Scientist: The target is a MafI family immunity protein from Actinomycetes, possibly just one domain of it. The site is a mostly helical surface with some adjoining loop residues, and the binder is an antibody Fv.

Target sequence: MDAVEYTAEIKELLEESLISTPSVAVDVRDLLVAGEFSLAFDTMCSWIYEDELPISSDFYERLVRLSEDLGSHDLITLMHELVTG

Starting binder: VH: EVQLQESGPSLVKPSQTLSLTCSVTGDSFTKLILSWIRKFPGNKLEYMGYIFGNGRAIYHPSLKSRISITRDTSKNQHYLQLSSVTTEDTATYYCANGAFKYWGEGTLVTVSA VL: DIVLTQSPATLSVTPGDSVSLSCRASQSVDIHLHWYQQKSHESPRLLIKYASTLLSGIPSRFSGSGSGTDFTLSINSVETEDFGMYFCQQRYTHHPTFGGGTKLEIK

Colleague: All structures and binding effects here are computed, not measured. Numbering runs sequentially along each chain, without an antibody scheme. Binder residues are marked heavy-chain or light-chain, and the partners they contact are the target's. Each design mutates the incumbent, the best so far.

Scientist: How would you characterise the impact of heavy-chain Ile33Leu, in CDR-H1, on the bound state?

Colleague: It is predicted to be destabilised. Isoleucine rests against Ser46, Trp47 and Glu50. Leucine keeps Ser46 and Trp47 but trades the Glu50 packing for a backbone hydrogen bond. Isoleucine's branching may fit better.

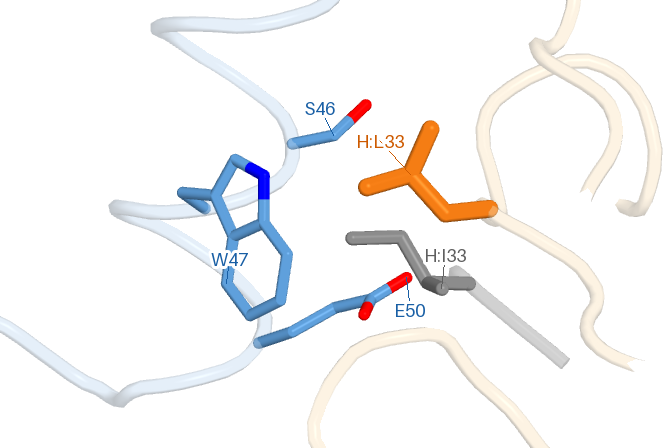
Heavy-chain Ile33Leu beside Ser46, Trp47 and Glu50, with the old side chain gray, the new one orange and target residues blue. Each close-up shows one of several predicted models, with close polar atoms joined by dashes; only those that persist from model to model count as bonds in the text.

Scientist: Is binding preserved, improved or reduced following heavy-chain Ile33Phe?

Colleague: Reduced, in the prediction. The ring reaches Thr43 and keeps Ser46 but loses Trp47 and Glu50, suggesting that extra bulk cannot replace isoleucine's shape.

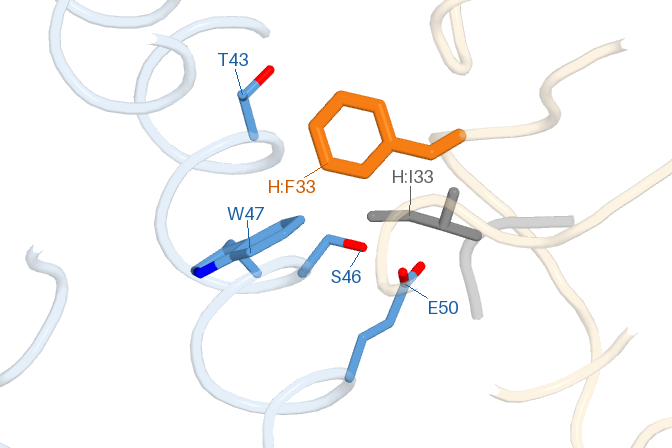
Heavy-chain Ile33Phe with Thr43, Ser46, Trp47 and Glu50.

Scientist: True or false: heavy-chain Leu32Phe, next door, changes binding very little.

Colleague: False; predicted binding deteriorates. Leucine lies against Tyr49 and Glu50, whereas phenylalanine meets Tyr49 and Leu75. Light-chain Arg91 also loses its salt bridge to Asp51, so the larger ring may unsettle the interface.

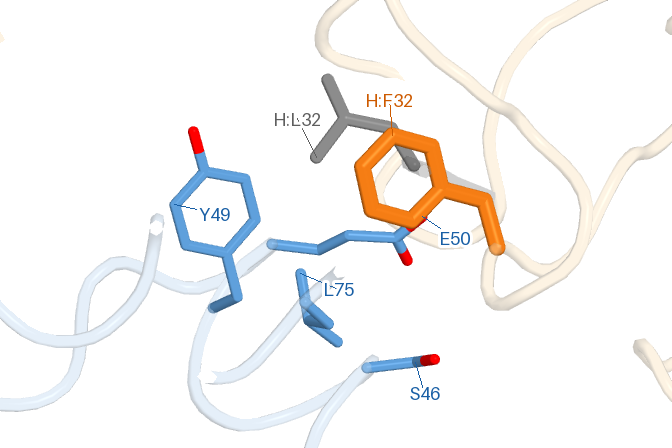
Heavy-chain Leu32Phe with Tyr49, Glu50 and Leu75.

Scientist: Classify the effect on binding of heavy-chain Arg56Trp, in CDR-H2.

Colleague: Decreased, as modelled. Tryptophan retains arginine's contacts with Leu31 and Leu39 and adds Asp27, so lost contacts don't explain it. Removing a positive charge near that aspartate might.

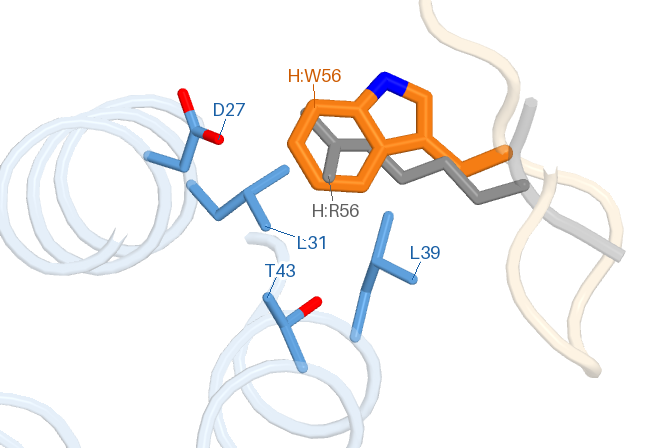
Heavy-chain Arg56Trp with Asp27, Leu31 and Leu39.

Scientist: After heavy-chain Lys31Arg, in CDR-H1, how well does this binder bind?

Colleague: Better than before, by prediction. Like lysine, arginine lies along Asp74, Leu75 and Leu78, but it also forms salt bridges with Asp42 and Asp74. Its longer reach and broad guanidinium group probably make that possible. This becomes the incumbent.

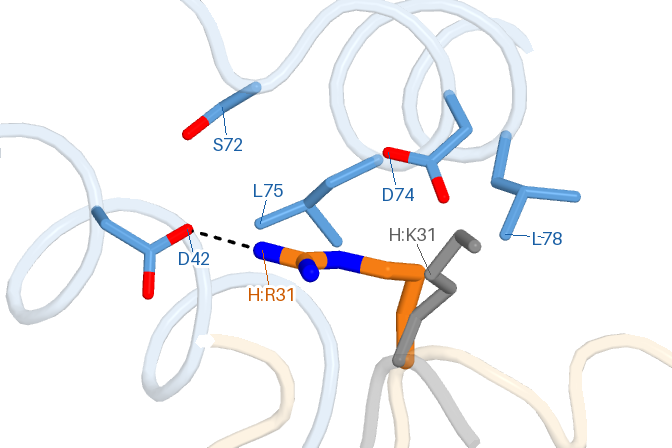
Heavy-chain Lys31Arg with Asp42, Asp74, Leu75 and Leu78.

Scientist: Briefly: heavy-chain Ile58Leu, in CDR-H2, and binding?

Colleague: It is predicted to impair it greatly. Isoleucine only grazes Asp27, and leucine has no lasting contact. Yet the binder shifts, and heavy-chain Arg31 loses its Asp42 bridge and its packing against Asp74 and Leu75. Isoleucine may support the loop's shape.

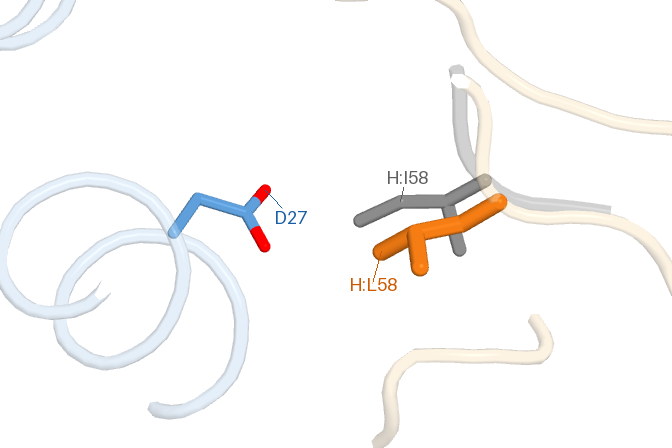
Heavy-chain Ile58Leu near Asp27, with the old binder laid onto the new pose.

Scientist: What does heavy-chain Ser28Thr + Arg56Ser do to the bound state?

Colleague: It is computed to destabilise it. In CDR-H1, position 28 swaps Tyr49 for Leu78. In this incumbent, heavy-chain Arg56 bridges to Asp27, hydrogen-bonds to Thr43 and touches Leu31 and Leu39; serine keeps only Leu39. That loss is a plausible cause, though the mutations aren't separated.

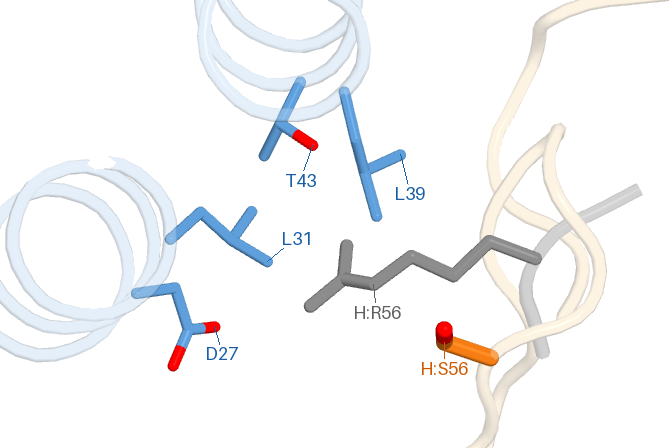
Heavy-chain Arg56Ser with Asp27, Leu31, Leu39 and Thr43.

Scientist: Does heavy-chain Arg31Glu + Gly98Glu preserve, improve or reduce binding?

Colleague: It sharply reduces predicted binding. Glutamate at 31 gives up arginine's salt bridges and merely brushes Leu39 and Asp42. At 98, in CDR-H3, contact with Trp47 replaces glycine's backbone hydrogen bond to Glu50. Both bring negative charge to an acidic surface, so either could be responsible.

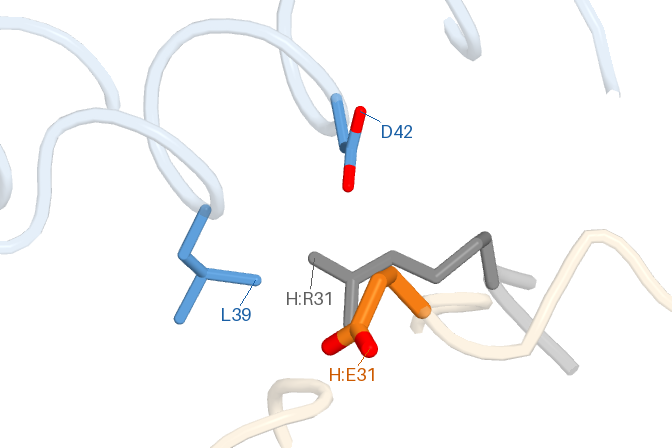
Heavy-chain Arg31Glu near Leu39 and Asp42, with the old binder laid onto the new pose.

Scientist: True or false: heavy-chain Arg56His makes little difference.

Colleague: False; modelled binding weakens. Histidine, shorter and mostly neutral, hardly reaches Leu39 and loses Asp27, Leu31 and Thr43. Heavy-chain Arg31 and Asn54 also let go of Asp42.

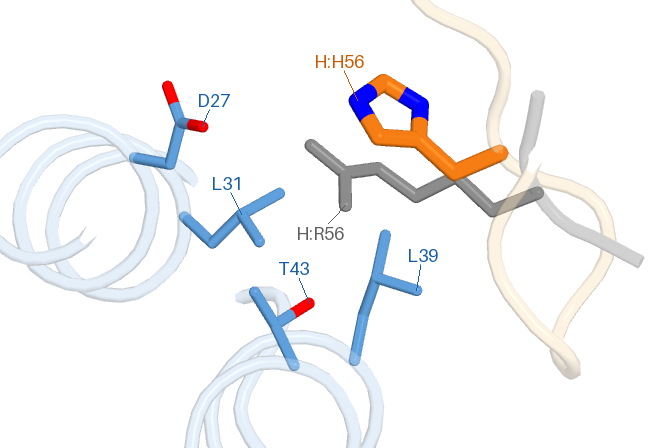
Heavy-chain Arg56His with Asp27, Leu31, Leu39 and Thr43.

Scientist: Is binding increased, decreased or unchanged by heavy-chain Ser28Asn + Gly98Ser?

Colleague: Greatly decreased, the prediction says. Position 28 moves from Tyr49 to Leu78. Serine at 98 touches Trp47 and still hydrogen-bonds to Glu50, but heavy-chain Ile33, Tyr50 and Phe52 lose packing against Glu50, Trp47 and Ser46 respectively. A side chain at 98 may crowd the interface, though neither mutation is isolated.

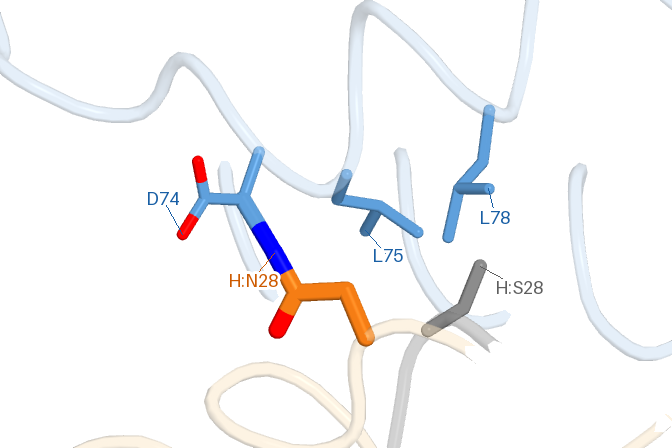
Heavy-chain Ser28Asn near Asp74, Leu75 and Leu78, with the old binder laid onto the new pose.

Scientist: How well does it bind after heavy-chain Lys101Tyr, in CDR-H3?

Colleague: Much less well, as computed. Lysine forms a salt bridge with Glu52, while tyrosine only leans against it, and heavy-chain Asn54 loses Asp42. The missing charge probably matters.

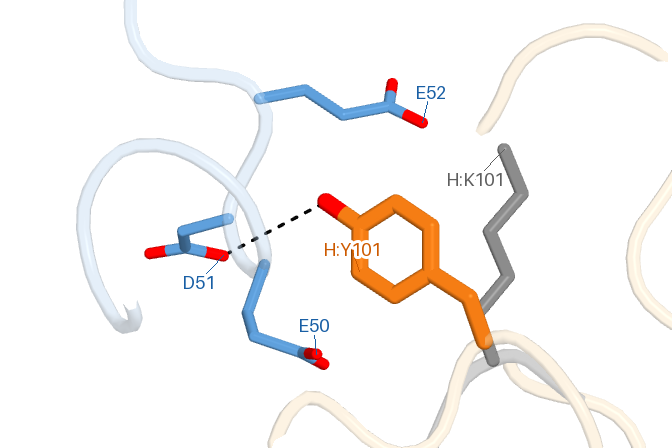
Heavy-chain Lys101Tyr with Glu50, Asp51 and Glu52.

Scientist: Briefly: heavy-chain Arg31Asn?

Colleague: It impairs predicted binding. Asparagine scarcely reaches Asp74, losing arginine's salt bridges and its contact with Leu75 and Leu78. The position seems to need length and charge.

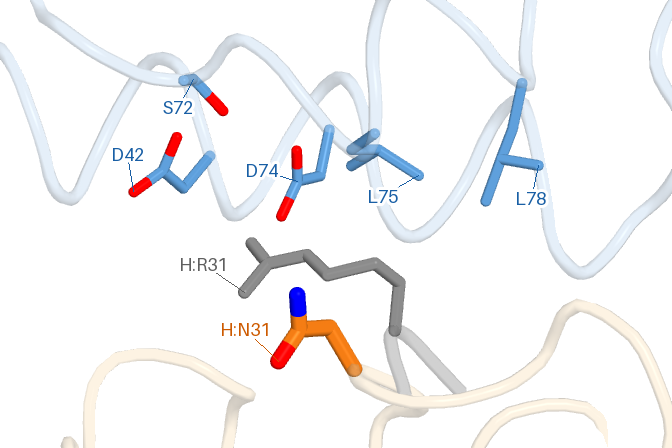
Heavy-chain Arg31Asn with Asp42, Asp74, Leu75 and Leu78.

Scientist: How does heavy-chain Ala99Arg, in CDR-H3, affect the bound state?

Colleague: It is predicted to stabilise it. Alanine just touches Glu50. Arginine lies against Trp47, hydrogen-bonds to Thr21 and forms a salt bridge with Asp51. These gains apparently outweigh losses that include heavy-chain Lys101's bridge to Glu52. This is the new incumbent.

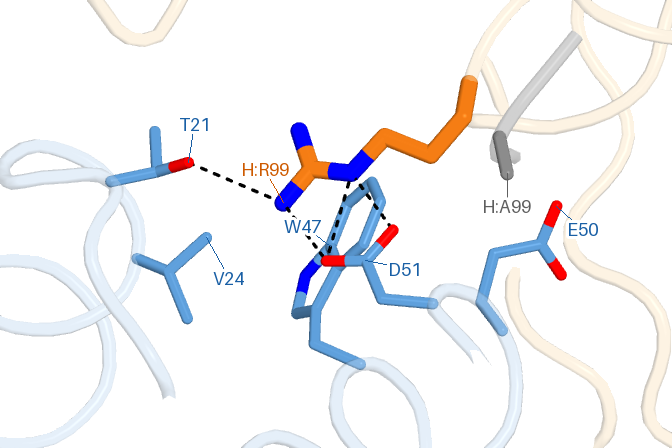
Heavy-chain Ala99Arg with Thr21, Trp47, Glu50 and Asp51.

Scientist: Is binding preserved, improved or reduced following heavy-chain Ala57Pro + light-chain Arg91Ser?

Colleague: Greatly reduced, in the model. Position 57, in CDR-H2, has no stable contact either way. In CDR-L3, light-chain Arg91 by now only skims Thr21 and Ser23, and serine skims Thr21. Still, the binder repositions and heavy-chain Arg31 loses Asp42, Tyr49 and Leu75. Proline might distort its loop, but this pair alone cannot show that.

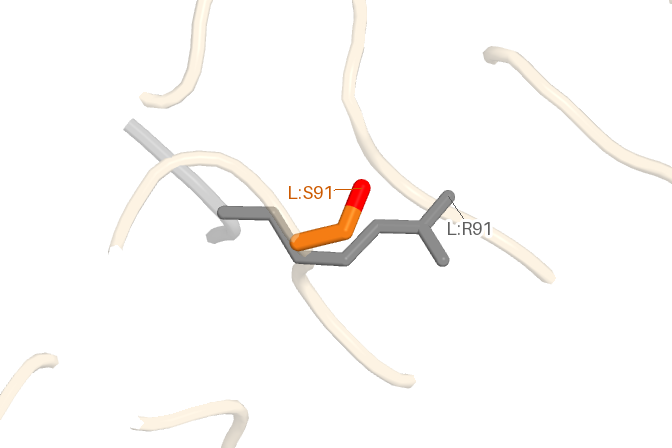
Light-chain Arg91Ser, with no target residue close enough to draw.

Scientist: True or false: heavy-chain Arg99Lys changes binding very little.

Colleague: True, as predicted. Lysine leaves Thr21, Trp47 and Asp51 but hydrogen-bonds to Glu50 and bridges to Glu52. This acidic stretch seems to suit either long, positive side chain. The incumbent keeps arginine.

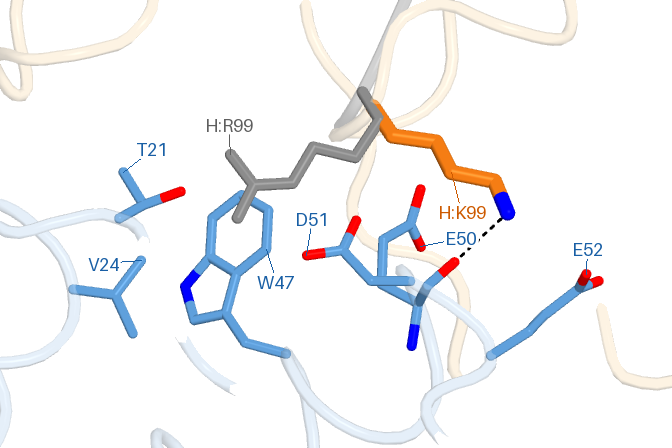
Heavy-chain Arg99Lys with Thr21, Trp47, Glu50, Asp51 and Glu52.

Scientist: Classify the effect on binding of light-chain Arg91Ser + His95Pro, both in CDR-L3.

Colleague: Increased, by prediction, so both are carried forward. The contacts don't explain it: position 91 stays marginal to Thr21 and Ser23, position 95 makes no lasting contact, and light-chain His94 loses packing against Ser23 and Asp27. Proline may stiffen the loop, but neither mutation can take sole credit. Serine's presence here does cast suspicion on heavy-chain Pro57 in the earlier pair.

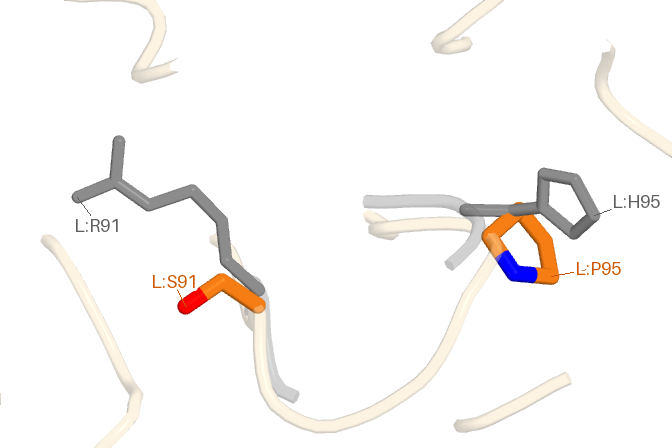
Light-chain Arg91Ser + His95Pro, with no target residue close enough to draw.

Scientist: After heavy-chain Asn97Arg, in CDR-H3, how well does it bind?

Colleague: Less well, the modelling suggests. Asparagine hydrogen-bonds to Glu50, which arginine hardly contacts. Positive charge apparently helps only where the geometry suits it.

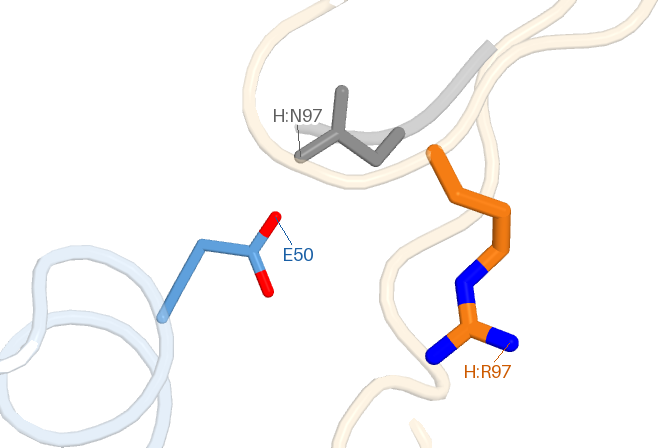
Heavy-chain Asn97Arg beside Glu50.

Scientist: Briefly: heavy-chain Arg56Val and binding?

Colleague: A large predicted impairment. Valine keeps Leu39 but loses Asp27, Leu31 and Thr43, and heavy-chain Arg31's salt bridges disappear too. As with the other replacements here, arginine's combination of reach and charge seems to be what is missing.

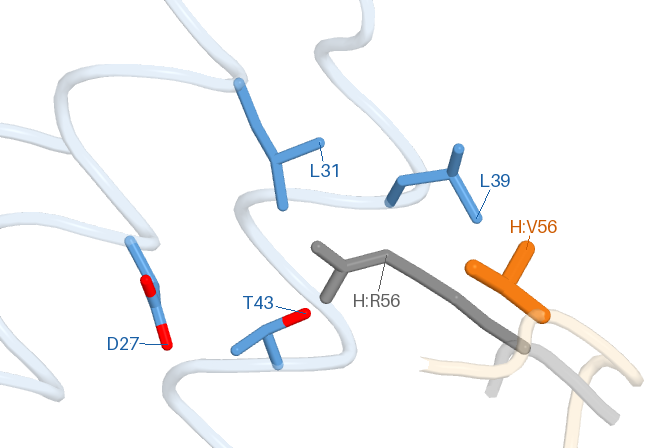
Heavy-chain Arg56Val with Asp27, Leu31, Leu39 and Thr43.

Scientist: Which design is best overall?

Colleague: The one with heavy-chain Lys31Arg + Ala99Arg and light-chain Arg91Ser + His95Pro. It is predicted to bind far better than the start, with a confidently modelled interface.

Its sequence: VH: EVQLQESGPSLVKPSQTLSLTCSVTGDSFTRLILSWIRKFPGNKLEYMGYIFGNGRAIYHPSLKSRISITRDTSKNQHYLQLSSVTTEDTATYYCANGRFKYWGEGTLVTVSA VL: DIVLTQSPATLSVTPGDSVSLSCRASQSVDIHLHWYQQKSHESPRLLIKYASTLLSGIPSRFSGSGSGTDFTLSINSVETEDFGMYFCQQSYTHPPTFGGGTKLEIK

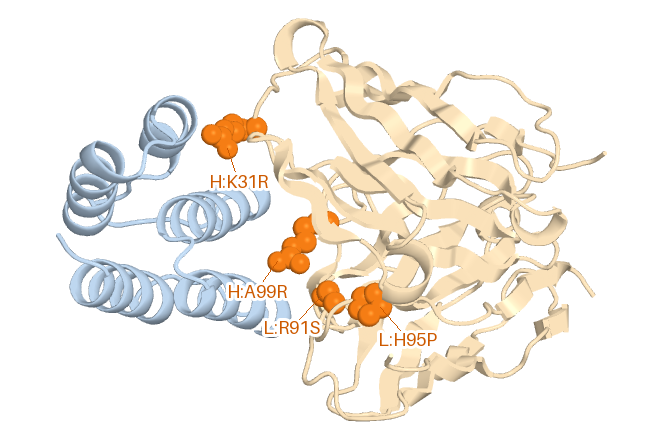
The final complex, with the target pale blue, the binder pale orange and side chains that differ from the start as orange spheres.

Scientist: What does this target want from a binder?

Colleague: The predictions favor long, positive side chains facing its acidic residues: heavy-chain Arg31 for Asp42 and Asp74, heavy-chain Arg56 for Asp27, and arginine or lysine at heavy-chain 99 for Asp51 or Glu52. Heavy-chain Ile33, Tyr50 and Phe52 supply hydrophobic packing around Trp47, while heavy-chain Asn97 and Gly98 hydrogen-bond to Glu50. Light-chain His32 and Tyr92 cover Ser20 to Ser23, and light-chain Ser91 and Pro95 are favored as a pair.

They also favor keeping heavy-chain Ile58 and Lys101, though neither is a main contact in the final model. In the heavy chain, avoid phenylalanine at 32, leucine or phenylalanine at 33, arginine at 97, and uncharged replacements at 31 or 56. Added acidic residues, side chains at heavy-chain 98 and proline at heavy-chain 57 look risky too, although that evidence comes only from paired mutations.